Q: The target is a carrier domain-containing protein from Paenibacillus, or possibly one domain of it: MMDSKIFEIIKDVVNSYLLELDQVVVIESEVIYGNNKIEYALSSDEYMASISILQNLTYDFFVLDIESETAIVSKTEQFKEIDELFCDLKVDIASFANFKK

The starting binder is a nanobody: QVQLQESGGGLVQTGGSLRLSCKASGRTSGVFKMAWSRQAPGKQREFVASIQLVAGKTYYSGSVKGRFTVSRDNAKETVYLQMNDLKPEDSAVYYCAAGTPYALRGSGEEGYYWGRGTQVTVSS

The two are predicted to dock like this:
């Protein structure tokens, strides 16, 4: 029961971090896949990001330049504590929102 | 799972127009973009156009830019491809695809659901 709530907590945290941004970031998709993971597609004017967070706290963050289709960021980490993951998540969302050409 | 149903293909004269439709059904909540690709006999499948479903941004291959327009309905369940000024080289099977976040990693066709395709034939 507590494990099934982890993805709802993540949804609240992501929403909180997006509300802190000066730049417009669109949630293109947000999907919980059972008890396995939550996935996001985020967009800005020139970039797209994919975020994947698994039940075991495997965190995947990927940023693509839309025009060139070039990977800007490709990062996969496994965390022992969710608070550590949230620290990285906040930095990564803020960084994504500030990418400019 | 996501099911895609294309419609609107057919035979048309050079210079003519067709409008393709693709309706997505099933578990569509993870789909963030829809795309059109095409495949002519003996050729590889090639990208035609795509649209981000929430943001509404559109992208086109160079060969169709200015002639084709991709759009979506308000419910974001149906995507259209308006094809104007059609040329014989536009003849192909047109496929609708629905992309999930995994598709952003460029893993070929992983992260996409595909329709069966609809034939477009442009006669001279």
């Amino acid at each position: 029961m507590m494990d099934s709530k982890i993805f709802e907590i993540i949804k609240d945290v992501v929403n909180s971090y997006l509300l802190e941004l000066d730049q417009v970031v669109v949630i293109e998709s947000e999907v919980i896949y059972g008890n396995n993971k939550i996935e996001y597609a985020l967009s800005s004017d020139e970039y797209m990001a994919s975020i994947s967070i698994l039940q075991n706290l495997t965190y995947d963050f990927f940023v693509l330049d839309i025009e060139s289709e070039t990977a800007i960021v490709s990062k996969t980490e496994q965390f022992k504590e969710i608070d550590e993951l949230f620290c990285d998540l906040k930095v990564d969302i803020a960084s994504f929102a500030n990418f400019k050409k | 799972q996501v099911q895609l149903q294309e419609s609107g293909g057919g035979l048309v004269q050079t210079g003519g127009s067709l409008r393709l439709s693709c309706k997505a059904s099933g578990r569509t909540s993870g789909v963030f973009k829809m795309a059109w690709s095409r495949q002519a006999p003996g050729k590889q499948r090639e990208f035609v156009a795509s649209i981000q479903l929430v943001a509404g941004k559109t992208y086109y291959s160079g060969s169709v830019k200015g002639r084709f327009t991709v759009s979506r309905d308000n419910a974001k369940e149906t995507v259209y491809l308006q094809m104007n000024d059609l040329k014989p080289e536009d003849s192909a099977v047109y496929y609708c695809a629905a992309g999930t976040p995994y598709a952003l990693r460029g893993s070929g066709e992983e992260g996409y659901y595909w329709g069966r395709g609809t034939q477009v034939t442009v006669s001279s």

Where do they meet?

A: Mostly on the target's strands and neighboring loops. Binder CDR2 lies against target V26, E28, S43, D45 and I66, CDR1 against E28, A41 and M48, and CDR3 against A41, M48, S50, D60 and F62. Numbering is sequential along each chain, not by an antibody scheme. All structures and binding effects here are computed, not measured.

Q: Each step alters the best binder so far, the parent sequence. What does P101F do in CDR3?

A: It is computed to be unfavorable. The proline rests against target A41, whereas the phenylalanine variant has no reliable pose. The large ring may not fit there.

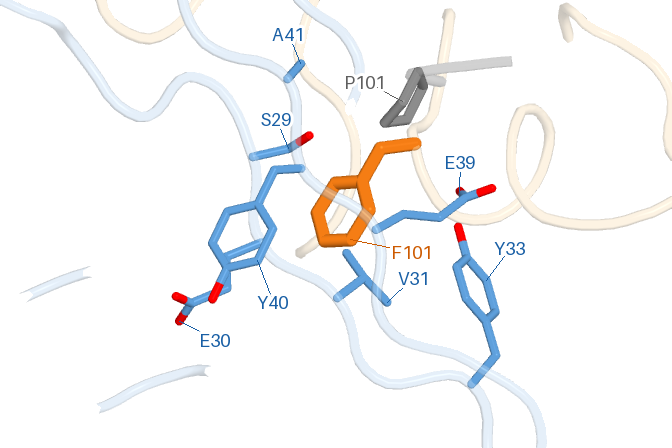
P101F overlaid on the parent pose near target E39, Y40 and A41, with the old side chain gray, the new one orange and target residues blue. These views use one predicted model apiece and draw its polar contacts as dashes; some don't hold up in repeat predictions, and the text doesn't count them.

Q: And V54L, in CDR2?

A: That replacement is computed to be unfavorable. The valine touches target V26 and E28, and its backbone hydrogen-bonds to E28. With leucine the binder cannot be placed confidently, which suggests little room for a longer side chain.

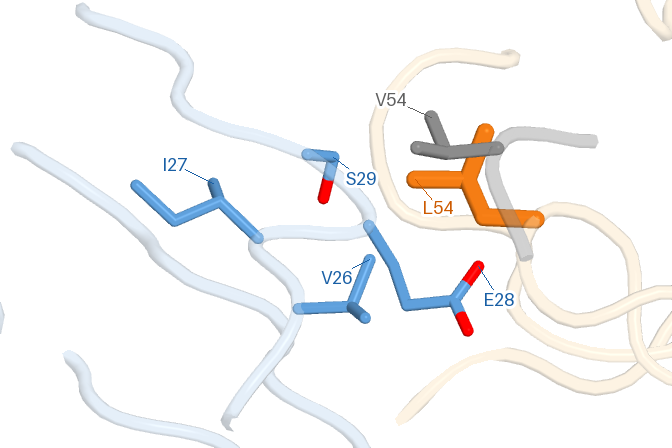
V54L beside target V26, I27 and E28.

Q: What about Q52T+K57R, both in CDR2?

A: The pair is computed to be favorable and enters the parent sequence. T52 keeps the glutamine's hydrogen bond and packing with target E28, but gives up the bond to S43. R57 retains the lysine's salt bridge to target D45 and trades its bond to that backbone for hydrogen bonds to the S43 side chain and the V24, S43 and S44 backbones. Binder L53, Y59 and L104 also gain contacts. Arginine's broad, donor-rich tip plausibly suits this polar patch, though neither replacement can be credited alone.

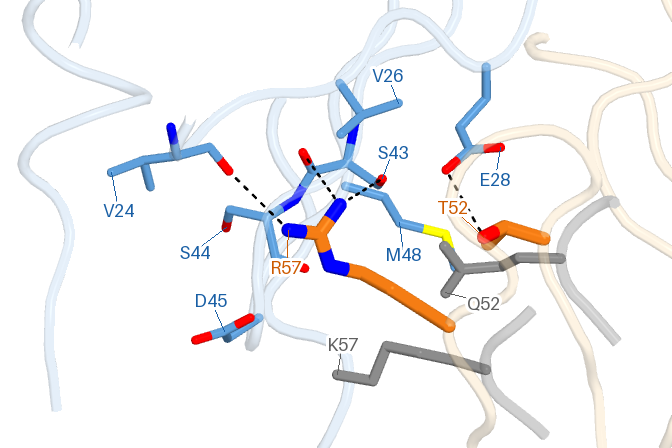
Q52T+K57R with target V24, E28, S43, S44 and D45.

Q: How does V54H+L104W fare, spanning CDR2 and CDR3?

A: It is computed to be strongly unfavorable. In the parent sequence, V54 meets target V26 and E28, while L104 nestles against target M48, A49, S50 and F62. The variant has no dependable pose. Either bulky ring could be crowding the interface.

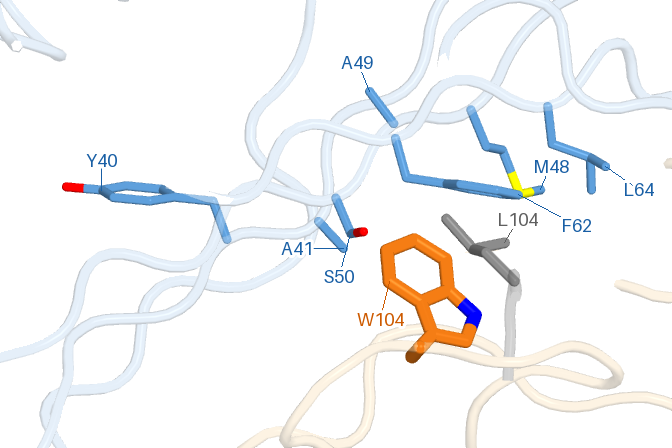
L104W overlaid on the parent pose near target M48, A49, S50 and F62.

Q: What does P101F do in the updated parent sequence?

A: Here it is computed to be unfavorable. The proline contacts target E39, Y40 and A41; phenylalanine keeps E39 and Y40 but exchanges A41 for S50. Binder L104 gains target A41 while losing A49 and F62, and binder Y59 leaves target M48. The ring seems to disturb its neighbors' packing.

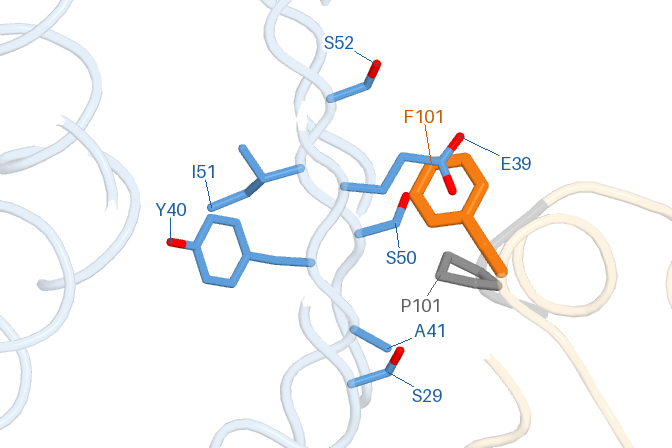
P101F with target E39, Y40, A41 and S50.

Q: And A55S, in CDR2?

A: This step is computed to be favorable and is carried forward. Serine preserves the alanine's packing on target V26 and backbone bond to E28, and adds a side-chain hydrogen bond to E28. A hydroxyl is a natural partner for that carboxylate, which may explain the gain. Binder F47 also picks up target I66 and E67, although binder L53, V54 and L104 shed contacts.

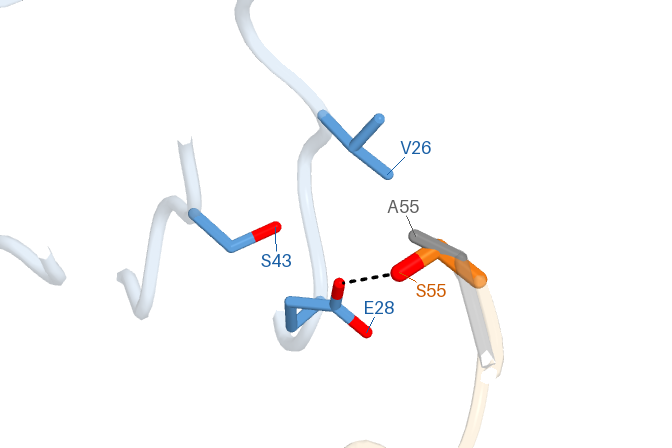
A55S beside target V26 and E28.

Q: What happens with Y102N, in CDR3?

A: The effect is computed to be strongly unfavorable. The tyrosine has no persistent target contact, and asparagine only grazes target E39. Small gains and losses elsewhere do not explain the drop. Perhaps tyrosine helps shape the loop.

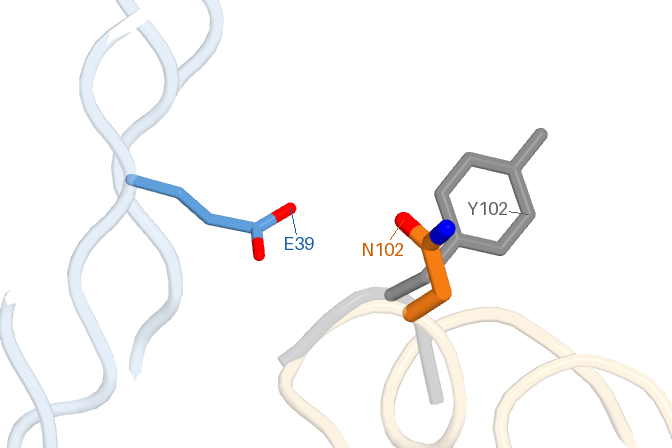
Y102N near target E39.

Q: And L104P, in the same loop?

A: Proline there is computed to be highly unfavorable. The leucine lies against target M48, A49 and S50, and no trustworthy pose emerges without it. Proline shortens the hydrophobic side chain and constrains the backbone, and either could matter.

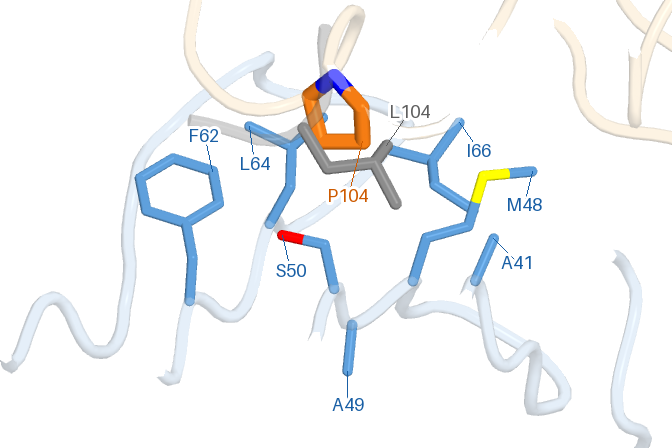
L104P near target M48, A49 and S50.

Q: What does V54A do in CDR2?

A: It is computed to be favorable, so the parent sequence now includes it. Alanine still touches target E28 but lacks the valine's backbone bond to it. Binder R45, in the framework, gains a salt bridge to target E69, while binder F32 and S55 lose target S29 and V26, respectively. Given the leucine result, a smaller residue may let the binder settle more comfortably.

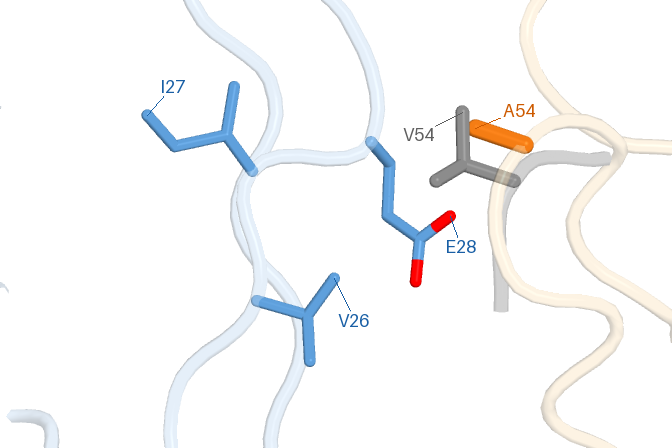
V54A beside target V26, I27 and E28.

Q: How about the binder's S50R, in CDR2?

A: That is computed to be very unfavorable. The serine only brushes target M48 and I66. Arginine forms a salt bridge with target E69, but the pose moves: binder R45 loses its own bridge to E69, binder K33 leaves target M48, and binder F47 leaves target I66. The new ion pair apparently costs more than it brings.

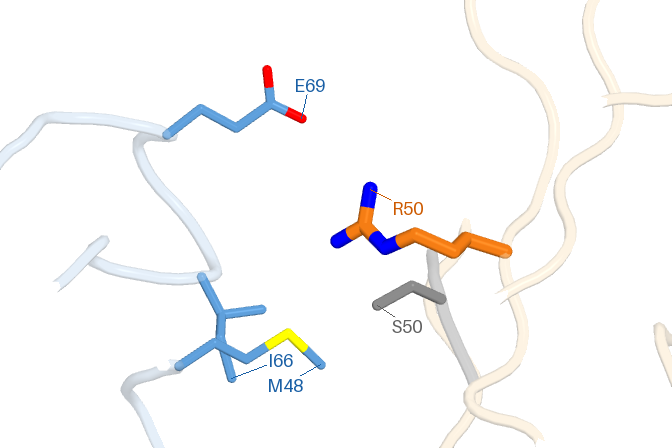
Binder S50R with target M48, I66 and E69.

Q: What about K33R+L104S, in CDR1 and CDR3?

A: Together they are computed to be strongly unfavorable. Binder K33 rests on target M48, which arginine scarcely reaches, and S104 keeps none of the leucine's steady contacts. The binder shifts, with P101 losing target A41 and R105 losing target F62. Lost hydrophobic packing is a plausible cause, but the replacements are not separated.

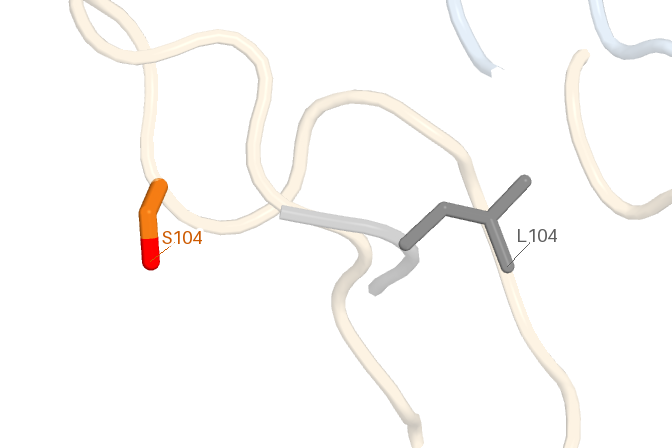
L104S with the old binder overlaid on the new pose, and no target residue close enough to draw.

Q: And R105P+S107T, both in CDR3?

A: This combination is computed to be highly unfavorable. R105 forms a salt bridge with target D60 and lies against F62; proline instead touches target L64. Binder L104 also loses target M48. Neither serine nor threonine at 107 holds a steady contact, so suspicion falls on the proline, without proof.

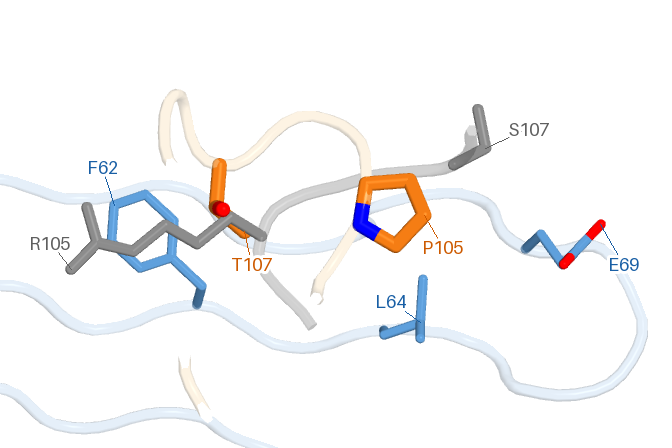
R105P+S107T near target F62, L64 and E69, with the old binder overlaid on the new pose.

Q: What comes of G30I+Y59L, in CDR1 and CDR2?

A: The step is computed to be very unfavorable. I30 packs against target Y33, which glycine hardly reaches. But binder Y59 hydrogen-bonds to the target S44 backbone and covers D45, E46, M48 and I66, whereas leucine merely skims I66 and E69. The pose changes, and the binder's R45 bridge to target E69 breaks. Losing the ring and hydroxyl could account for this, though I30 may contribute.

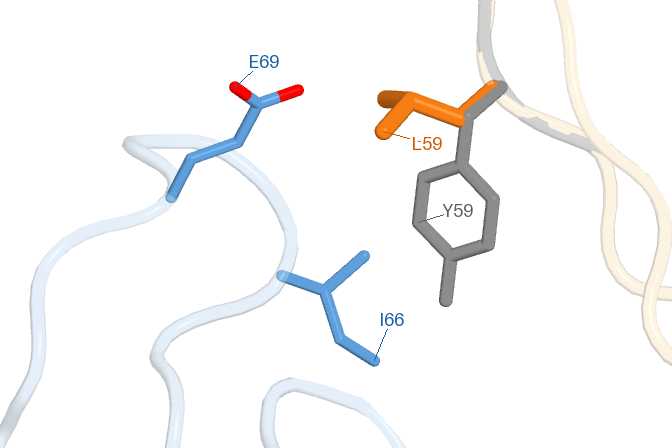
Y59L near target I66 and E69, with the old binder overlaid on the new pose.

Q: And K33R+R105P, in CDR1 and CDR3?

A: These are computed to be unfavorable. Binder R33 keeps the lysine's contact with target M48, but P105 touches target E69 in place of D60 and F62. Binder Y102 gains hydrogen bonds to target S50, while binder P101 loses target A41 and binder L104 loses target M48 and A49. Both variants with P105 disturb the packing of L104, hinting that proline distorts CDR3.

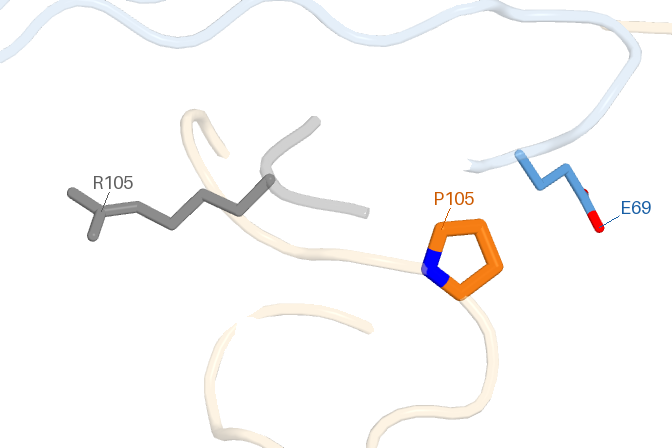
R105P near target E69, with the old binder overlaid on the new pose.

Q: How does R57K+L104F fare, in CDR2 and CDR3?

A: It is computed to be strongly unfavorable. R57 engages target V24, S43, S44 and D45, and L104 meets target M48, A49 and S50, but the variant yields no convincing pose. Lysine offers fewer hydrogen-bond donors and phenylalanine needs more room; either might be responsible.

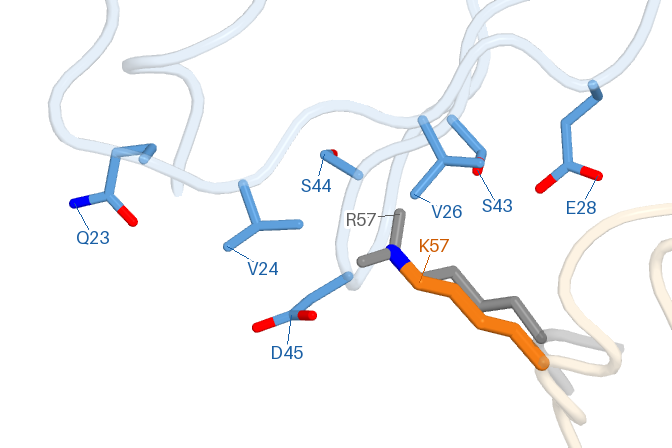
R57K near target V24, S43, S44 and D45.

Q: And S55T, in CDR2?

A: It is computed to be about neutral, and serine stays. Threonine preserves the backbone and side-chain bonds to target E28 and adds packing against it, while binder R57 loses its salt bridge to target D45. Either hydroxyl residue seems to serve.

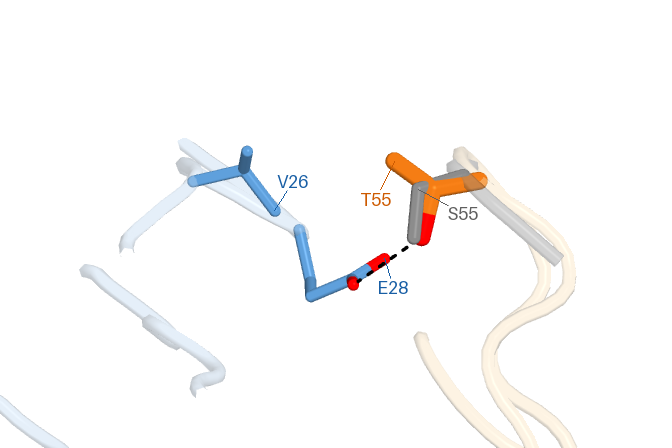
S55T beside target V26 and E28.

Q: Which design is best overall?

A: The one carrying Q52T+V54A+A55S+K57R, all in CDR2. It is computed to be much more favorable than the start, with a confidently predicted interface.

Its sequence is: QVQLQESGGGLVQTGGSLRLSCKASGRTSGVFKMAWSRQAPGKQREFVASITLASGRTYYSGSVKGRFTVSRDNAKETVYLQMNDLKPEDSAVYYCAAGTPYALRGSGEEGYYWGRGTQVTVSS

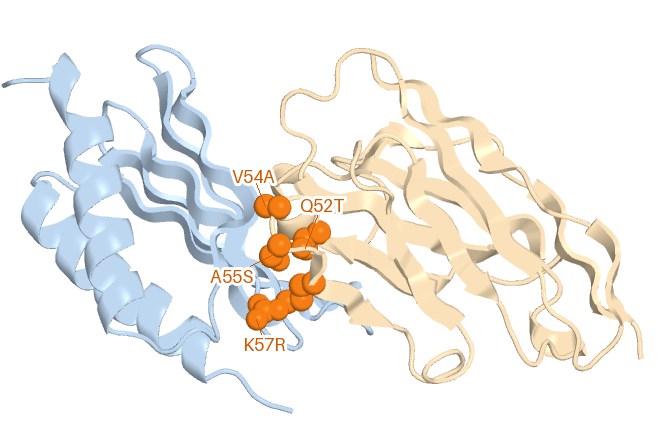
The whole final complex, target pale blue and binder pale orange, with side chains that differ from the start as orange spheres.

Q: What does this target want from a binder?

A: The predictions favor small residues around target E28: hydroxyl side chains at binder 52 and 55, and alanine at 54. They favor arginine at binder 57 for the polar patch around target S43 and D45, although its evidence, like that for T52, comes from paired replacements.

The predicted interface also rests on binder F32, K33, Y59 and L104 around target M48, compact P101 against target A41, and R105 pairing with target D60 beside F62. From the binder's framework, F47 packs against target I66 and R45 pairs with target E69. Binder Y102 appears worth keeping despite its lack of steady contact.

The predictions disfavor extra bulk at binder 50, 54 and 101, and proline at 104. Every variant that replaces Y59, L104 or R105 is computed to be unfavorable, though most carry another change. A new salt bridge or hydrogen bond is not expected to help if it displaces the packing already in place.